Engineer: What surface does this minibinder cover on its target, a DUF1569 domain-containing protein from Acidobacteriota?

The target is: MRTLLEAADRESIMRRLAALTPNSPRKWGRLSMGEMLSHLHESTRMALGELPVKPKGKRVFQVFPLKHLLLYVVPFPKGAPTAPELLQGVPSDDFEIDKTRLRDLLTRLGLGPCEGLGPAHPLFGPLSRQEWGAATYKHTDHHLRQFGV

The starting binder is: DEEEIEEFIEAFSLIINGLSEYVKDKELLRELQRLIRRARSGDPDKMLEIFKEFLRIVAIENALDRETYKELEAVYEKFAEKVRERERREKLR

Folding the sequences together gives this model.
Amino acid sequence: MRTLLEAADRESIMRRLAALTPNSPRKWGRLSMGEMLSHLHESTRMALGELPVKPKGKRVFQVFPLKHLLLYVVPFPKGAPTAPELLQGVPSDDFEIDKTRLRDLLTRLGLGPCEGLGPAHPLFGPLSRQEWGAATYKHTDHHLRQFGV
Amino acid sequence: DEEEIEEFIEAFSLIINGLSEYVKDKELLRELQRLIRRARSGDPDKMLEIFKEFLRIVAIENALDRETYKELEAVYEKFAEKVRERERREKLR
């Protein structure tokens, strides 16, 4: 089970992010590279409690077994709908700045205190710090795979 | 409760769709989709059947690595235990 709270999992994510280039081929979906990085940035802000997002998920996603499967076991479905609040970020004109900003937020989530995390995930409902680390790992992994890394 | 079962079926169909590219034998996926369509009767045993068939397809197609498959198997066993417990309680009424 993977989480940004574990150093090895965080280091794996950081290595994959470093391997991303502006020309990395997109495997599915319609997000541009800049839009993808901005989306991950906004999603990580949500986890840090810095971006309010309305809960939209059904109870089935908030309880065992589907919550556990989606957080830890099965890949995220390709093309799953995204909360509109997480698409409002604007990419910069600088790919390396966008990567650096995302890396810094992921580091804060993995190493930061338990307090100040977002109150609820729009799909999964209330999450613990461990679960926020897992959800953010899963989401970041999903979009890194989307671009071949 | 019937609404909860329908939501489970819809969510599980989404998970299956996300794994379709890892499954070579498309007839396995079609059989599972037929099982899901029949399961809309709201029977808890049908949820177990769907999950068990999903587990079998993942194993046949080697669609997940070994450690991830063991985690999936553990989730299935825990879910099956919960369903059996519920059935025992209902028979004792």

Analyst: A largely hydrophobic stretch between target K58 and K78. Binder helix 1 lies along target V60, F61, L66, L70, V74, P75 and P77, while helix 4 covers target F64, P65, H68, L69 and V73. All structures and binding outcomes here are computed predictions, not measurements.

Engineer: Binder T68, in helix 4, touches target V73. Should I expect T68→H to leave binding intact, or change it?

Analyst: Expect a large change for the better. This candidate becomes the reference, the best design so far and the base for further edits. The histidine still touches target V73. Binder E71 gains a hydrogen bond to target H68 and binder L72 meets target L69, while binder L14 loosens from target P77. The larger ring may seat helix 4 better.

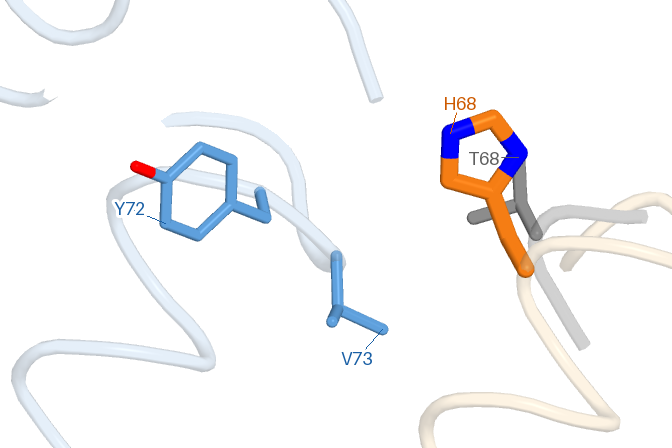
T68→H near target Y72 and V73, with the old side chain gray, the new one orange and target residues blue. Throughout, dashed lines are the polar contacts of just the one model drawn; a bond that most other predictions lack is treated as absent in the text.

Engineer: In helix 1, binder A11 rests on target F61, and binder L14 grazes target F61 and P77. Does A11→I + L14→V bind more tightly or more loosely?

Analyst: Far more loosely, by prediction, and the binder cannot be reliably placed. Isoleucine may crowd target F61, and both new residues are beta-branched, which can strain a helix. Neither edit is isolated.

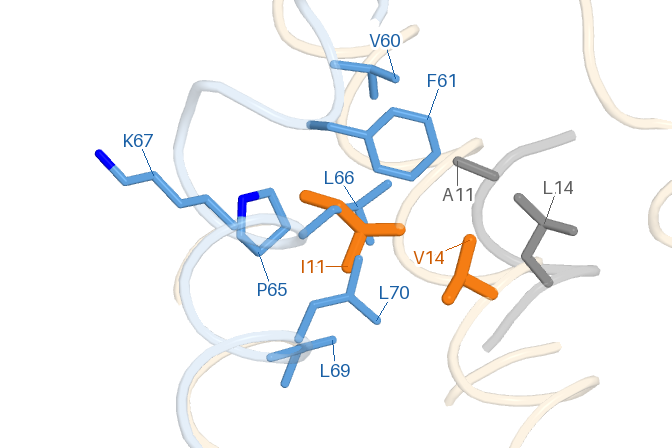
A11→I + L14→V overlaid on the earlier pose, near target F61, L66 and L70.

Engineer: Binder L19, in helix 1, lies against target P75. Is binding diminished with L19→E?

Analyst: Yes, predicted binding is greatly diminished, with no dependable pose. A carboxylate probably pays too much to shed water beside that nonpolar ring.

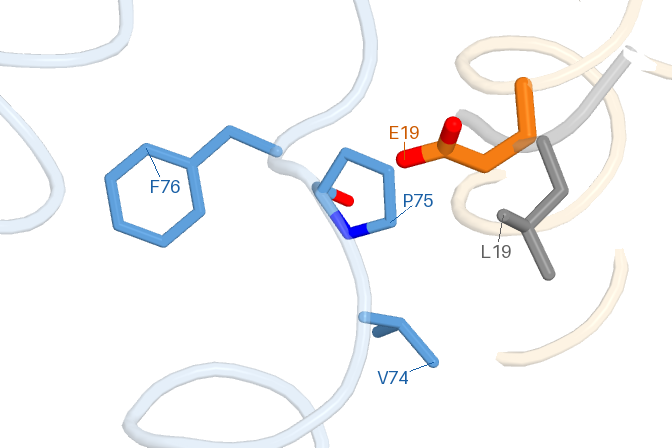
L19→E overlaid on the earlier pose, near target V74, P75 and F76.

Engineer: Binder I15 touches target L69, L70 and V74, binder G18 skims target P75 and P77, and binder L72 meets target L69 and V73. Does I15→N + G18→M + L72→Y impair binding?

Analyst: Yes, severely in the prediction, which leaves the pose uncertain. Asparagine puts a polar group into a hydrophobic patch and the other edits add bulk, so any could be responsible.

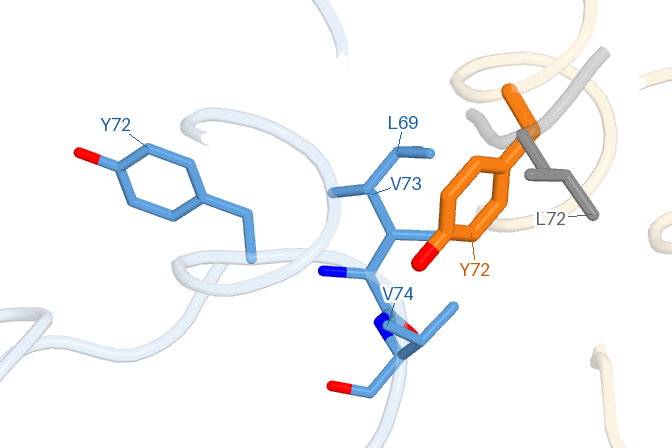
L72→Y overlaid on the earlier pose, near target L69, Y72, V73 and V74.

Engineer: Binder L14 grazes target F61 and P77, binder E71 bonds to target H68 and touches target V73, and binder R89, late in helix 4, has no lasting contact. Is L14→M + E71→M + R89→E favourable or unfavourable?

Analyst: Neither; it is predicted to be neutral, so the reference stays. Binder M14 settles against target F61 and P77, and binder M71 against target M1, Y72 and V73. That packing may offset losing the hydrogen bond and binder L72's contact with target L69.

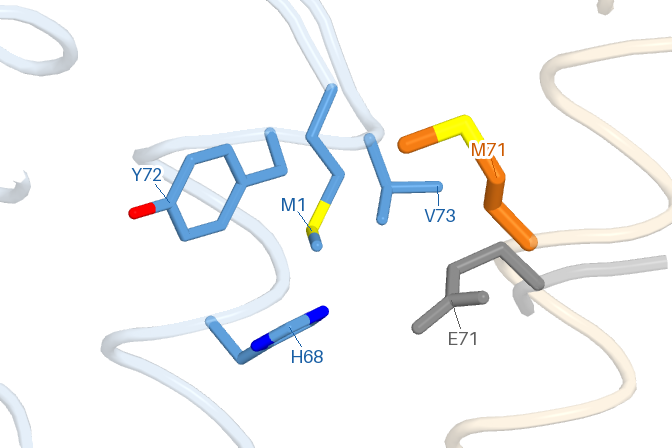
E71→M near target M1, H68, Y72 and V73.

Engineer: Binder E21, in helix 1, forms a salt bridge with target K78. How should E21→N rank?

Analyst: Below the reference in predicted binding. The shorter, uncharged asparagine hardly reaches the lysine. Losing that interaction probably outweighs a new contact between binder F54 and target V74.

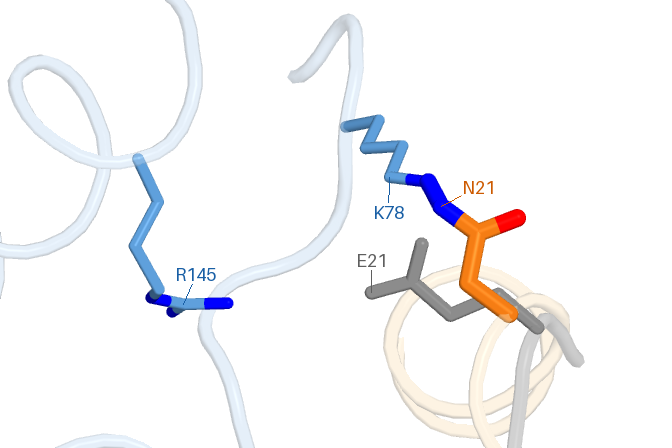
E21→N near target K78 and R145.

Engineer: Binder F8, in helix 1, touches target V60, P65 and L66, and binder E71 still engages target H68 and V73. Should I expect F8→Y + E71→M to change binding?

Analyst: Yes, for the better in the prediction, and both edits enter the reference. The pose shifts: binder Y8 keeps only target V60, while binder M71 nestles among target F64, P65, H68 and L69. Binder E7 bonds to target V60's backbone, and binder E10 and A11 gain target F61 and L66, respectively. Binder F12, I15 and L19 lose target L66, L70 and P75, in that order. Methionine plausibly suits its nonpolar surroundings, but it also appeared in a neutral candidate, so credit stays with the pair.

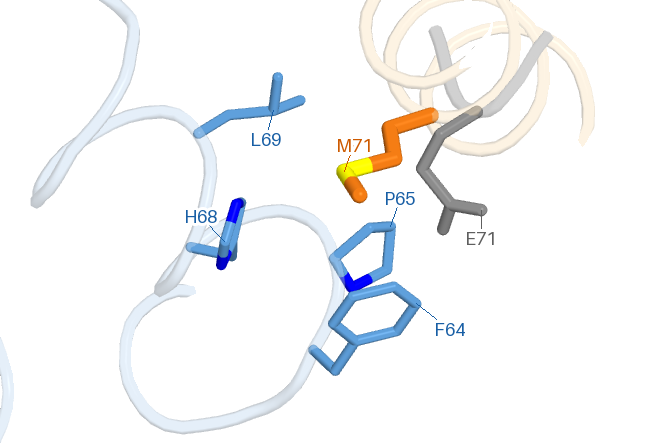
E71→M near target F64, P65, H68 and L69, with the old binder overlaid on the new pose.

Engineer: Binder L14 now contacts target F61 and L70, and binder I15 contacts target V74. Does L14→R + I15→Y bind more tightly or more loosely?

Analyst: Much more loosely, the prediction says, with no trustworthy placement. Charge on a hydrophobic patch, an oversized ring, or both could explain it.

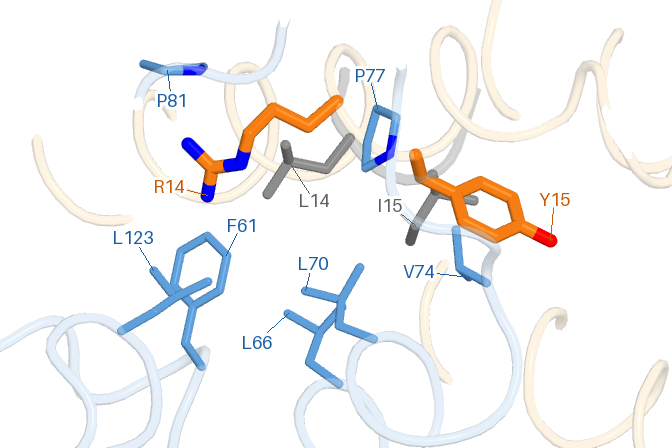
L14→R + I15→Y overlaid on the earlier pose, near target F61, L70 and V74.

Engineer: Binder L14 has those same partners, binder E21 now rests on target P75, and binder K78, in helix 4, brushes target F64 and P65. Is binding diminished with L14→M + E21→Q + K78→Q?

Analyst: No, predicted binding is about the same, and the reference stands. Binder M14 keeps leucine's partners and adds target L123. Binder Q21 bonds to target F76's backbone and touches target K78, while binder Q78 remains peripheral. The added contacts bring no evident gain.

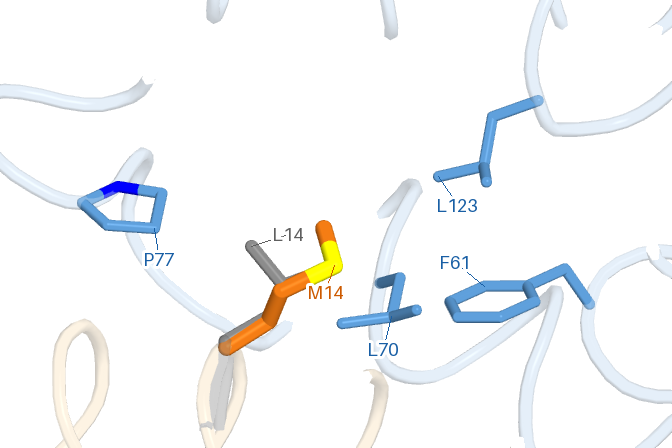
L14→M near target F61, L70, P77 and L123.

Engineer: Binder D43 sits in a loop without a regular target partner. Does D43→E impair binding?

Analyst: No; modelled binding is left intact, and the reference is unchanged. The glutamate also stays clear of the target, likely explaining the tolerance. Binder N17 meets target P77 and binder L72 meets target L69, without apparent benefit.

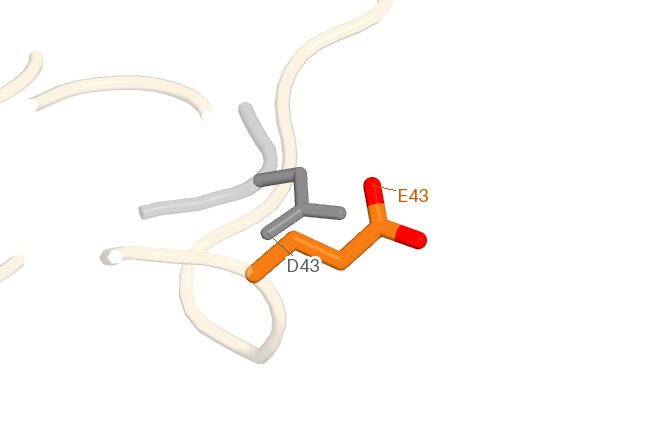
D43→E, with no target residue close enough to draw.

Engineer: Binder E4 touches target V60, binder G18 skims target V74, P75 and P77, and binder V75 sits against target P65 and L66. Is E4→V + G18→W + V75→E favourable or unfavourable?

Analyst: Strongly unfavourable, as computed. In a shifted pose, binder V4 has no lasting contact, binder W18 lies on target L70 and P77, and binder E75 moves to target F64. Despite gains elsewhere, binder E7 loses target K58 and its backbone hydrogen bond, and binder E10 loses target F61. Tryptophan's bulk or glutamate's charge may displace the helices.

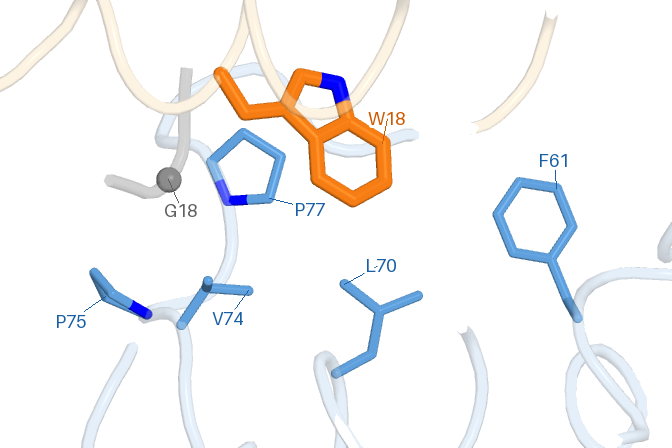
G18→W near target L70, V74, P75 and P77.

Engineer: Binder E7 touches target K58 and V60, bonding to the latter's backbone. Binder Y22 meets target P75, and binder H68 meets target V73. How should E7→R + Y22→F + H68→F rank?

Analyst: Far below the reference in predicted binding, with the pose unresolved. Arginine may repel target K58, though the polar groups removed from the two rings could matter too.

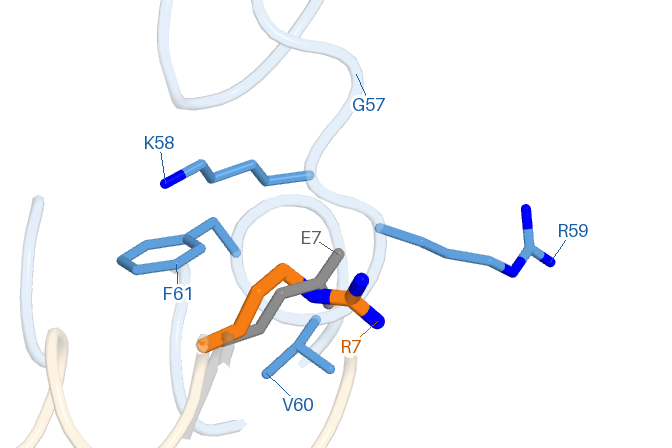
E7→R overlaid on the earlier pose, near target K58, R59 and V60.

Engineer: Binder I15 contacts target V74. Should I expect I15→D alone to leave binding intact?

Analyst: Expect a large change for the worse, with no reliable pose. Burying a charge there is probably costly. The candidates carrying asparagine or tyrosine also fit a preference for a moderately sized hydrophobic residue.

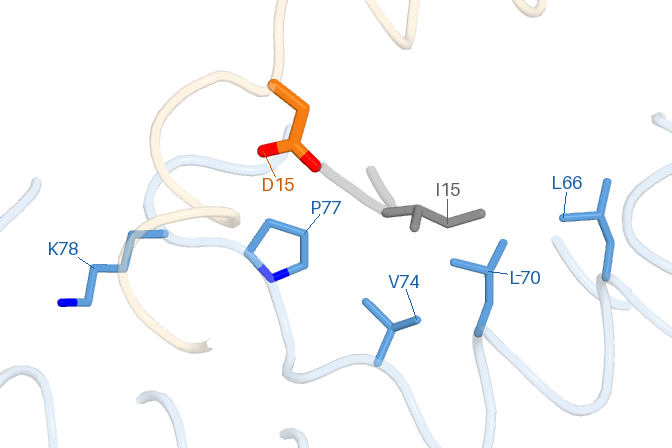
I15→D overlaid on the earlier pose, near target L66, L70 and V74.

Engineer: Binder E21 rests on target P75, binder K26 in helix 2 has no consistent partner, and binder A74 in helix 4 grazes target P65. Does E21→Q + K26→P + A74→Q bind more tightly or more loosely?

Analyst: More tightly, by prediction, and it becomes the reference. Binder Q21 bonds to target F76's backbone and touches target K78. Binder P26 stays off the interface, binder Q74 only brushes target F64 and P65, and binder I15 loses target V74. Binder Q21 made the same contacts in a neutral candidate, so contacts alone don't explain the gain.

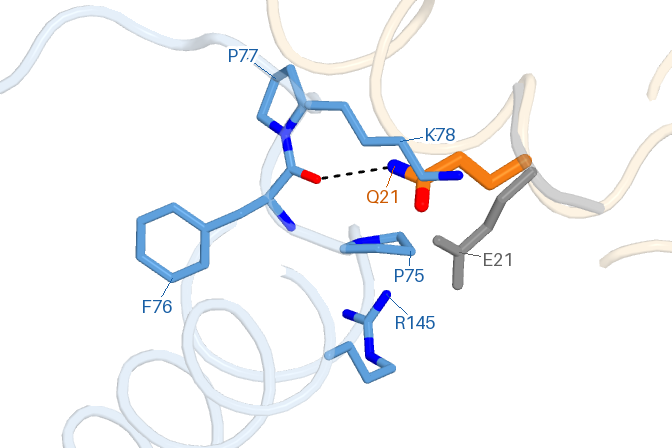
E21→Q near target P75, F76, P77 and K78.

Engineer: Binder Y22 touches target P75, binder E49 in helix 3 lacks a stable contact, and binder K78 now leans on target P65. Is binding diminished with Y22→L + E49→R + K78→Q?

Analyst: No, it is predicted to be level, so the reference holds. Binder L22 keeps target P75, suggesting an aromatic ring is unnecessary there. Binder Q78 makes only glancing contact, while binder L72 gains target L69.

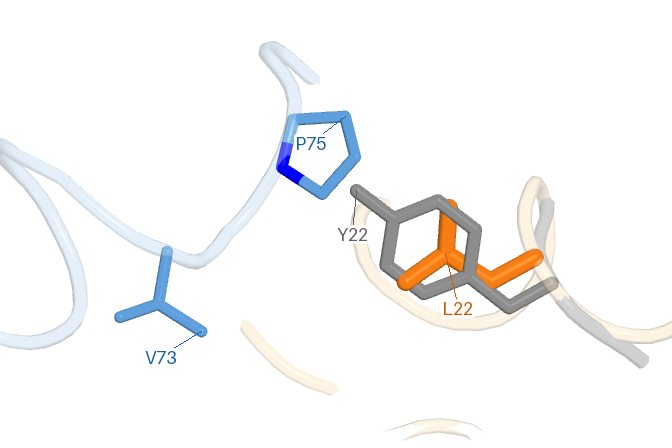
Y22→L near target V73 and P75.

Engineer: Which design is best overall?

Analyst: The one carrying F8→Y + E21→Q + K26→P + T68→H + E71→M + A74→Q. It is predicted to bind far better than the start, with a confidently modelled interface.

Its sequence is: DEEEIEEYIEAFSLIINGLSQYVKDPELLRELQRLIRRARSGDPDKMLEIFKEFLRIVAIENALDREHYKMLEQVYEKFAEKVRERERREKLR

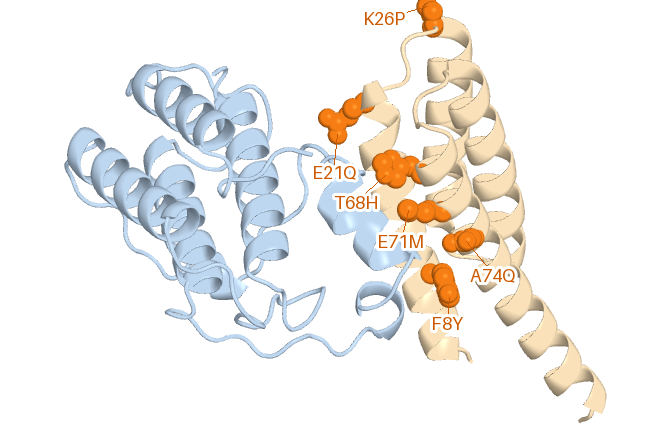
The final complex, target pale blue and binder pale orange, with side chains that differ from the start as orange spheres.

Engineer: What does this target want from a binder?

Analyst: The predictions favour a hydrophobic centre with polar edges, carried by helices 1 and 4. On helix 1, that means small binder A11 against target F61 and L66, leucine or methionine at binder position 14, aliphatic residues at 15 and 19, and tyrosine or leucine at 22 beside target P75. At the edges, acidic binder E7 and E10 complement target K58, and binder position 21 seems to need the reach of glutamate or glutamine toward target K78.

On helix 4, they favour binder H68 beside target V73, the only improvement traced to a single edit. Binder M71, introduced together with Y8, and binder V75 provide nonpolar cover around target P65.

They disfavour acidic residues at binder positions 15 and 19, and asparagine at 21. With less certainty, because the edits came in groups, they also argue against bulk at binder positions 11 and 18, arginine at 7 or 14, and glutamate at 75.